The surface this binder covers is a strand of the target and the helices on either side of it, where exposed backbone and hydrophobic side chains lie among charged residues. The target is an endonuclease domain-containing protein from a Myxococcales bacterium, and the sequence shown may be one domain of it. The binder is a 63-residue miniprotein.

Target sequence: MTDNGSVSARNQLARHHLLLQRAAQHRANPTPAERQLWWLLRAKQQGAWFRRQHVVGEFIVDFVALTPRLVVEVDGSAHRTRATADARRDRWLARQGYRVLRVSNAEVLSSPQDVAALVRQALAP

Starting binder: MKIELEPLTPRYYRARITLDDGEVIVQNFRVPMADESSGRRATEADARAVVEQWVADFERAEQ

The predicted pose of the binder on its target:
Amino acid sequence: MTDNGSVSARNQLARHHLLLQRAAQHRANPTPAERQLWWLLRAKQQGAWFRRQHVVGEFIVDFVALTPRLVVEVDGSAHRTRATADARRDRWLARQGYRVLRVSNAEVLSSPQDVAALVRQALAP
Amino acid sequence: MKIELEPLTPRYYRARITLDDGEVIVQNFRVPMADESSGRRATEADARAVVEQWVADFERAEQ
């Protein structure tokens, strides 16, 4: 009765704790684009409170505004080798009502005010 | 399936996707273009193609 369910619950808790540890590490060591984007998003500057490197479900997202359910992510490079690998993550987030906005490192670093405007537009329902 | 598109910027669209079972998904899409330096707005056809590929990947992930 309790054995398989109890083991599954312990495994899920262990995975969750690992995610929390990884999220904390990411918050301590942002990339330059992540630092720039956080500078734009912090303190409700775009009209919503964002959290950075936040655990949502089984995933760590770069930035999330929980109330409007907007995830903002910085693509790590111009190459696209991971776009299709994210499909399961995208599906789960979408089914939970999250919208995802992905911006490139180059856009964040070279055109930060355009990214800020885009975030404000993406926050609208 | 129904896809409704709204341009946000020359390179970004928002899509409201109504799946065959009635589920509605809203997502943002960057629409790549051959010459991003031109400032030309991505067409609705370009955006629709990106969204259709995403939906195909989305449905494959369910399986």

All structures and binding effects described here are inferred by computation, not observed in experiments.

In the starting model, the binder's third strand runs along the target's strand, with binder Q27 and N28 hydrogen bonding to the target backbone. On one side, binder L8, Y12 and R30 cover the area around target L101, E107 and L118. On the other, the binder's helix rests against target D90, R91 and R95. Each trial alters the running best, which at first is this design.

## Trial 1: R14Q

The first change is R14Q, on the binder's second strand, and the predicted effect is negative. R14 sits near target R99, another positive charge, but it also hydrogen bonds to the backbone of target A124. Glutamine removes the repulsion and shortens the side chain. The variant has no reliable modelled placement, so lost reach is only a possible explanation. R14 stays.

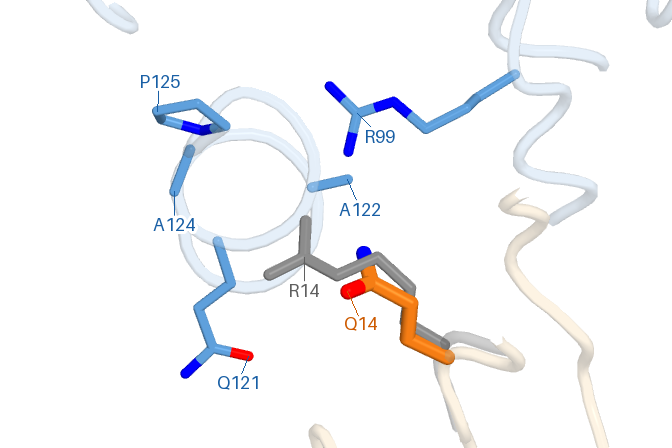
R14Q, with the old side chain in gray, the new one in orange, and target residues including R99 and A124 in blue. These views use one predicted model apiece and draw its polar contacts as dashes; some don't hold up in repeat predictions, and the text doesn't count them.

## Trial 2: L8I and E62D

With L8I in the first strand and E62D near the end of the helix, the modelled interface deteriorates. Binder L8 originally rests on target L118, and binder E62 on target R91. Isoleucine branches closer to the backbone than leucine, and aspartate is shorter than glutamate, so either could loosen the fit. The new contacts are too uncertain to say, and neither change is kept.

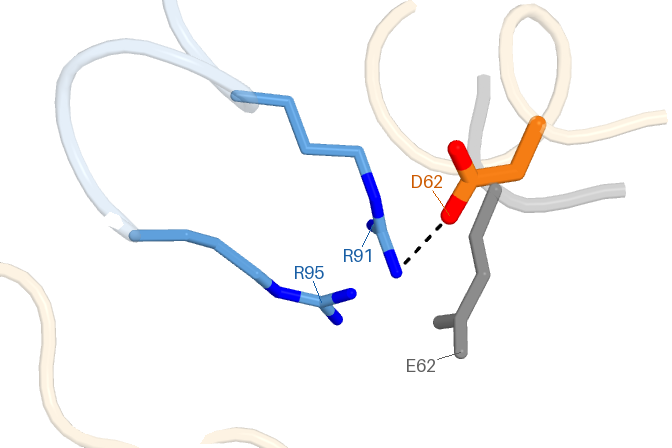
E62D beside target R91 and R95.

## Trial 3: Q27F and E62M

Combining Q27F with E62M is predicted to be strongly deleterious. Binder Q27 hydrogen bonds to the backbone of target Y98 and V100, which a phenylalanine side chain cannot do. Methionine, meanwhile, removes a negative charge next to target R91. Both losses could matter, but the model offers no dependable arrangement to inspect. The pair is dropped.

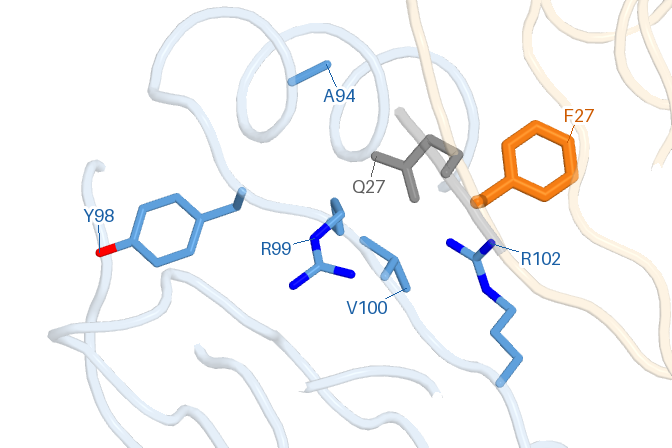
Q27F with target Y98, R99 and V100.

## Trial 4: Y12W and R30H

This trial pairs Y12W on the second strand with R30H on the third, and the predicted effect is strongly negative. Both original residues engage target E107, Y12 through a hydrogen bond and R30 through a salt bridge. Y12 also bonds to the backbone of target R102. Tryptophan lacks the hydroxyl, and histidine is shorter than arginine and usually neutral, so this polar network may come apart. Where the variant sits is unclear, and the starting design stands.

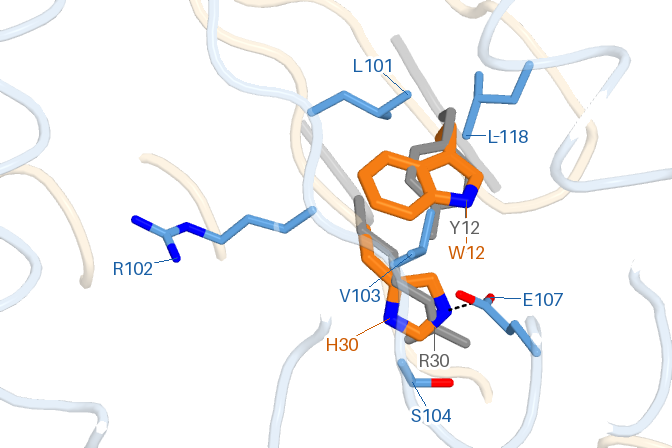
Y12W and R30H near target L101, R102, E107 and L118.

## Trial 5: I25L and R40K

I25L and R40K together are predicted to be neutral. On the third strand, binder I25 only grazes target A94, and leucine settles against it more fully. Binder position 40 lies in a loop and makes no lasting contact as either arginine or lysine. The extra packing brings no evident gain, so the running best is unchanged.

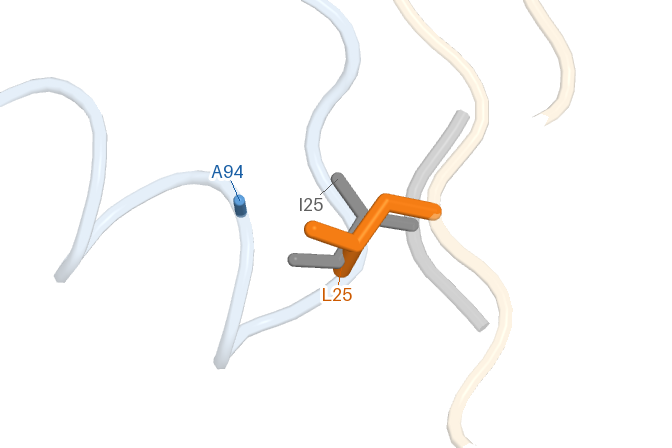
I25L next to target A94.

## Trial 6: Q27R

When Q27R is made alone, the modelled interface deteriorates sharply, and the binder can no longer be placed with confidence. Glutamine's amide can both donate and accept hydrogen bonds, which suits the exposed backbone of target Y98 and V100. Arginine's side chain is longer, only donates, and would bring positive charge near target R99. The site appears to need glutamine's size and bonding pattern, and Q27 is retained.

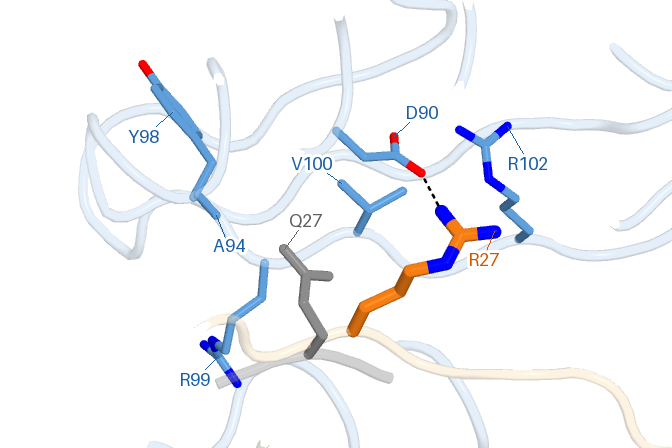
Q27R among target Y98, R99, V100 and R102.

## Trial 7: N28F and D46E

Next come N28F in the third strand and D46E in the helix, and the modelled interface improves greatly. Binder N28 touches target L101 and hydrogen bonds to the backbone of target V100. Phenylalanine gives up that bond but spreads across target L70, R99, V100, L101 and A122, a largely hydrophobic patch. The bond from binder R14 to target A124 also disappears.

Burying this patch under an aromatic ring plausibly outweighs both lost bonds. Binder position 46 has no stable contact before or after, which makes F28 the likelier cause, though the trial does not separate them. Both changes enter the running best.

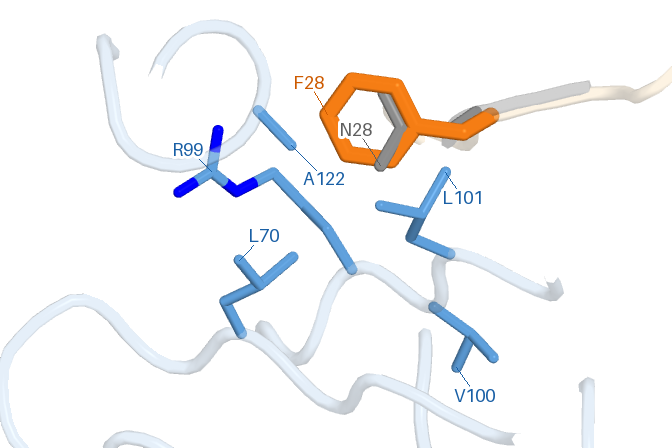
N28F against target L70, R99, V100, L101 and A122.

## Trial 8: W54F

W54F, in the binder's helix, has a neutral predicted effect. Tryptophan lies against target D90 and hydrogen bonds to it, while phenylalanine keeps only the packing. Elsewhere, the backbone of binder L8 gains a bond to target Q121, binder F28 pairs backbone to backbone with target V100, and binder F58 reaches target A87. These adjustments may offset the missing bond. The running best keeps W54.

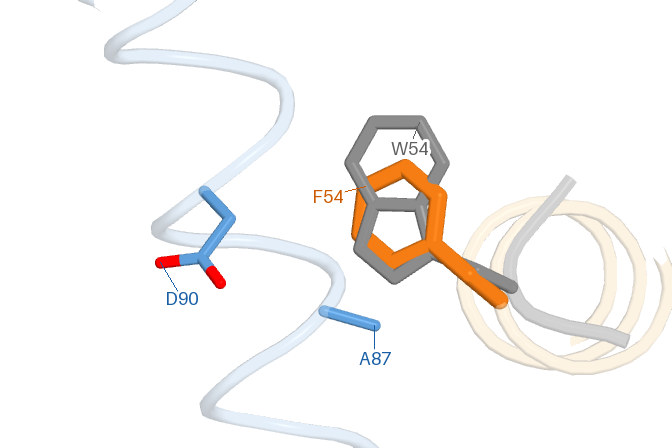
W54F beside target A87 and D90.

## Trial 9: F58Y

One helical turn further along, F58Y is predicted to be beneficial. Both rings lie against target R91, and the tyrosine variant adds a hydrogen bond to that residue. The bond comes from the binder's backbone rather than the new hydroxyl, so the benefit may reflect a small shift in how the helix sits. Y58 is carried forward.

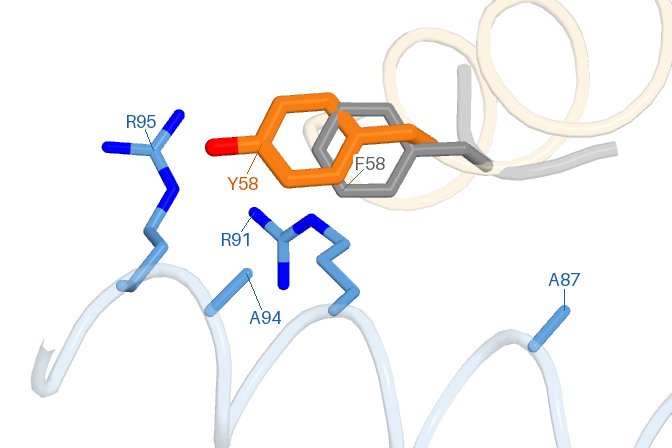
F58Y with target A87, R91, A94 and R95.

## Trial 10: Y12W

Y12W now appears on its own, and the predicted effect is strongly negative. Tryptophan still touches target L101, V103 and L118 and still hydrogen bonds to target E107. However, the bond to the backbone of target R102 is gone, and neither position 12 nor binder R30 rests against E107 any longer. Tyrosine seems to combine hydrophobic cover and polar bonding in a geometry the larger ring cannot match, and it stays.

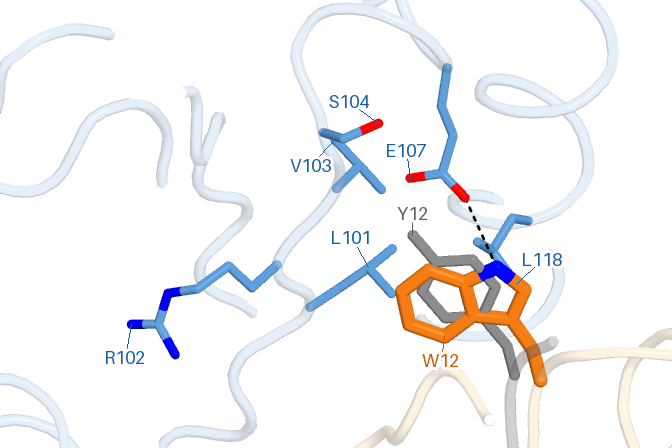
Y12W among target L101, R102, V103, E107 and L118.

## Trial 11: I25L and V26L

The neighbouring changes I25L and V26L leave the modelled interface about as good as before. This time binder position 25 stays at the fringe of target A94 even as leucine. L26 leans on target R99 as valine does, while binder Q27 loses its packing against that arginine. These positions seem to tolerate modest hydrophobic swaps, and neither change is adopted.

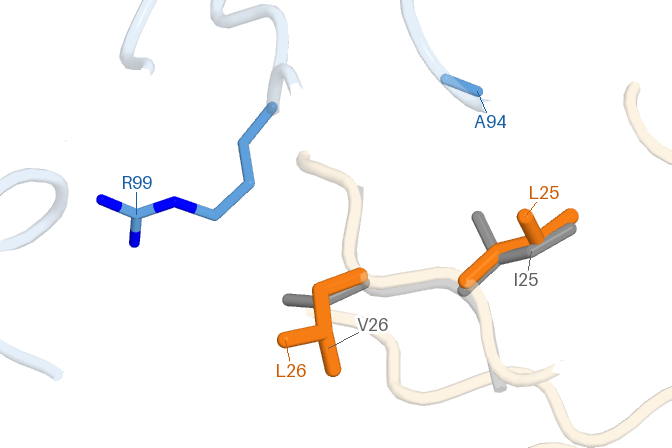
I25L and V26L near target A94 and R99.

## Trial 12: G39P and E59L

For G39P in a loop and E59L in the helix, the predicted effect is positive. Neither position holds a steady contact with the target before or after, so the contacts do not explain the gain. Proline may stiffen the loop, and leucine may suit the helix, but these are guesses about the binder's own fold and neither change is tested alone. Both join the running best.

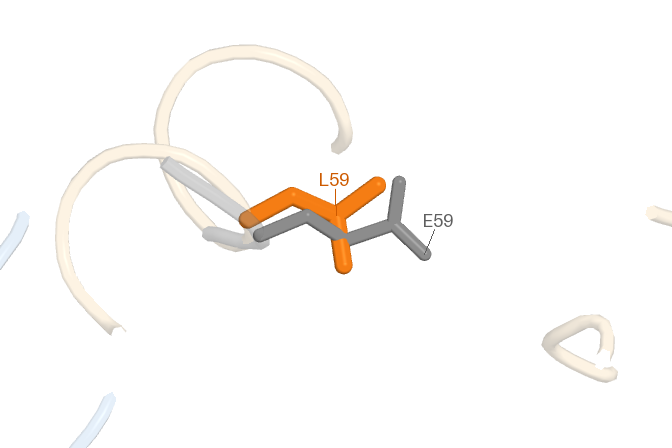
E59L, with no target residue close enough to be drawn.

## Trial 13: Q27Y and A61D

Q27Y together with A61D is predicted to be highly deleterious. Tyrosine loses glutamine's bonds to the backbone of target Y98 and V100 and finds no stable contact in return. In the helix, D61 trades alanine's packing on target A87 and R91 for a salt bridge with R91.

The disturbance spreads. Despite some new packing elsewhere, binder E23 loses its salt bridge to target R95, and binder F28 parts from target L70. The position 27 change is the natural suspect given trial 6, although D61 may contribute. Both are discarded.

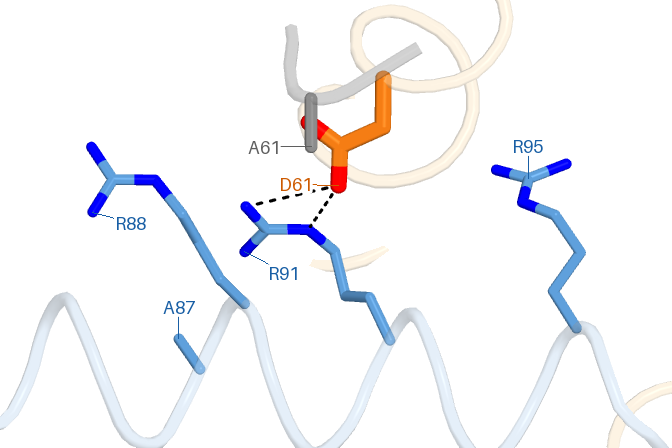
A61D facing target A87, R88, R91 and R95.

## Trial 14: Y12I and Q27Y

With Y12I and Q27Y, the modelled interface deteriorates severely. Isoleucine cannot make tyrosine's side-chain hydrogen bonds and only skims target R102, E107 and L118. Y27 merely brushes target D90, leaving the bonds to the target strand unmade. Binder E23, F28 and R30 lose contacts too. Removing both anchors to the target backbone probably lets the binder slip, and the running best is left as it is.

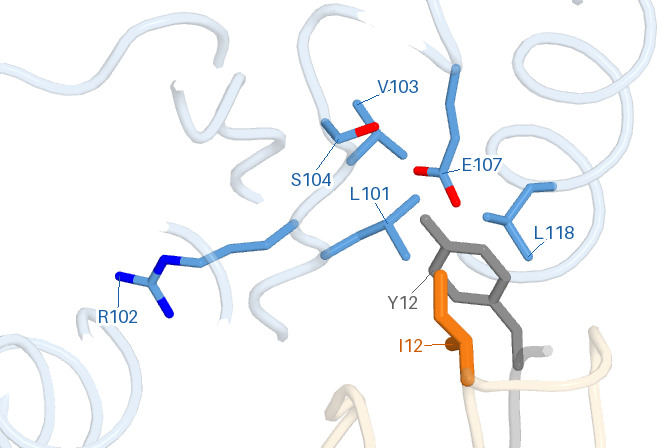
Y12I near target L101, R102, V103, E107 and L118.

## Trial 15: V26E

On the third strand, V26E is predicted to be neutral. A glutamate beside target R99 could in principle form a salt bridge, but in the model it simply lies against the arginine, as valine does. Placing opposite charges close together does not guarantee that they pair. V26 remains.

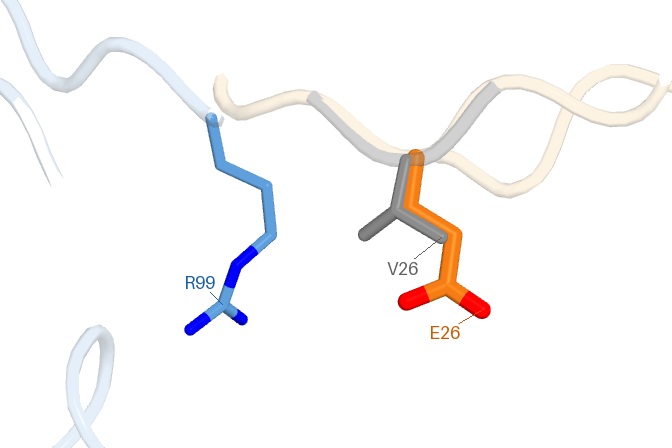
V26E alongside target R99.

## Trial 16: R14V and Y58D

The combination of R14V and Y58D has a large negative predicted effect. By now binder R14 has only a glancing contact with target P125, and valine has no steady contact at all. D58 stays against target R91 and forms a salt bridge with it.

Some contacts appear elsewhere, but binder Y12, V26 and A61 lose their packing on target V103, R99 and A87, respectively. Losing the ring at position 58 may reseat the binder, though trial 1 suggests that replacing R14 can also be costly. Neither change is kept.

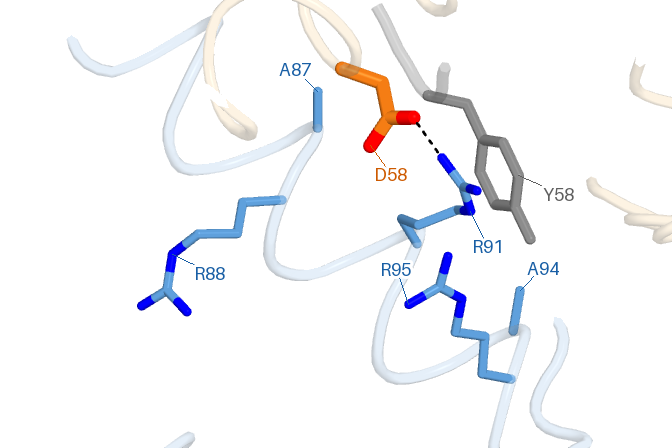
Y58D with target A87, R91, A94 and R95.

## The overall best

The best design comes from trial 12. It carries N28F, G39P, D46E, F58Y and E59L, and its confidently modelled interface is predicted to be far better than the starting one.

Final binder: MKIELEPLTPRYYRARITLDDGEVIVQFFRVPMADESSPRRATEAEARAVVEQWVADYLRAEQ

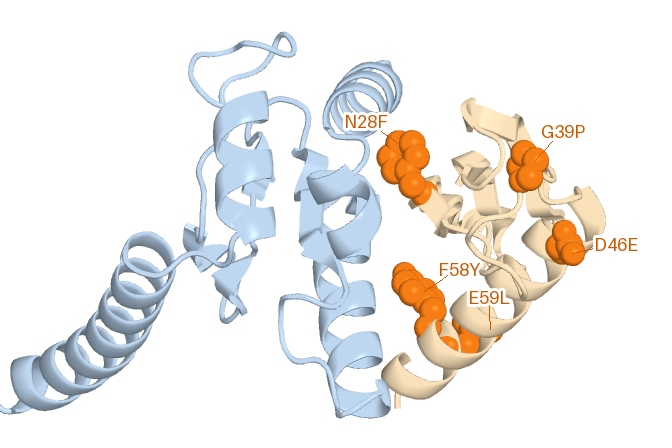
The final complex, with the target in pale blue, the binder in pale orange, and side chains that differ from the start as orange spheres.

## What this target wants

The predictions favor a binder that satisfies the target strand's backbone and covers the hydrophobic surface beside it. That means glutamine at binder position 27 for target Y98 and V100, and tyrosine at 12 for target R102 and E107. Phenylalanine at 28, introduced alongside D46E, covers the patch around target L70, L101 and A122.

Around this core, the favored design keeps binder L8 on target L118 and forms salt bridges from binder E23, R30 and E62 to target R95, E107 and R91, respectively. Its helix presents aromatic rings: tryptophan at 54 against target D90, where phenylalanine does about as well, and tyrosine at 58 against target R91. Binder positions 25 and 26 tolerate the swaps tried.

The models argue against bulkier replacements for binder Q27 or Y12, and for caution in replacing R14. They also give no support to aspartate at binder position 58 or 61: each gains a salt bridge to target R91, but in a paired change that is predicted to be much worse overall.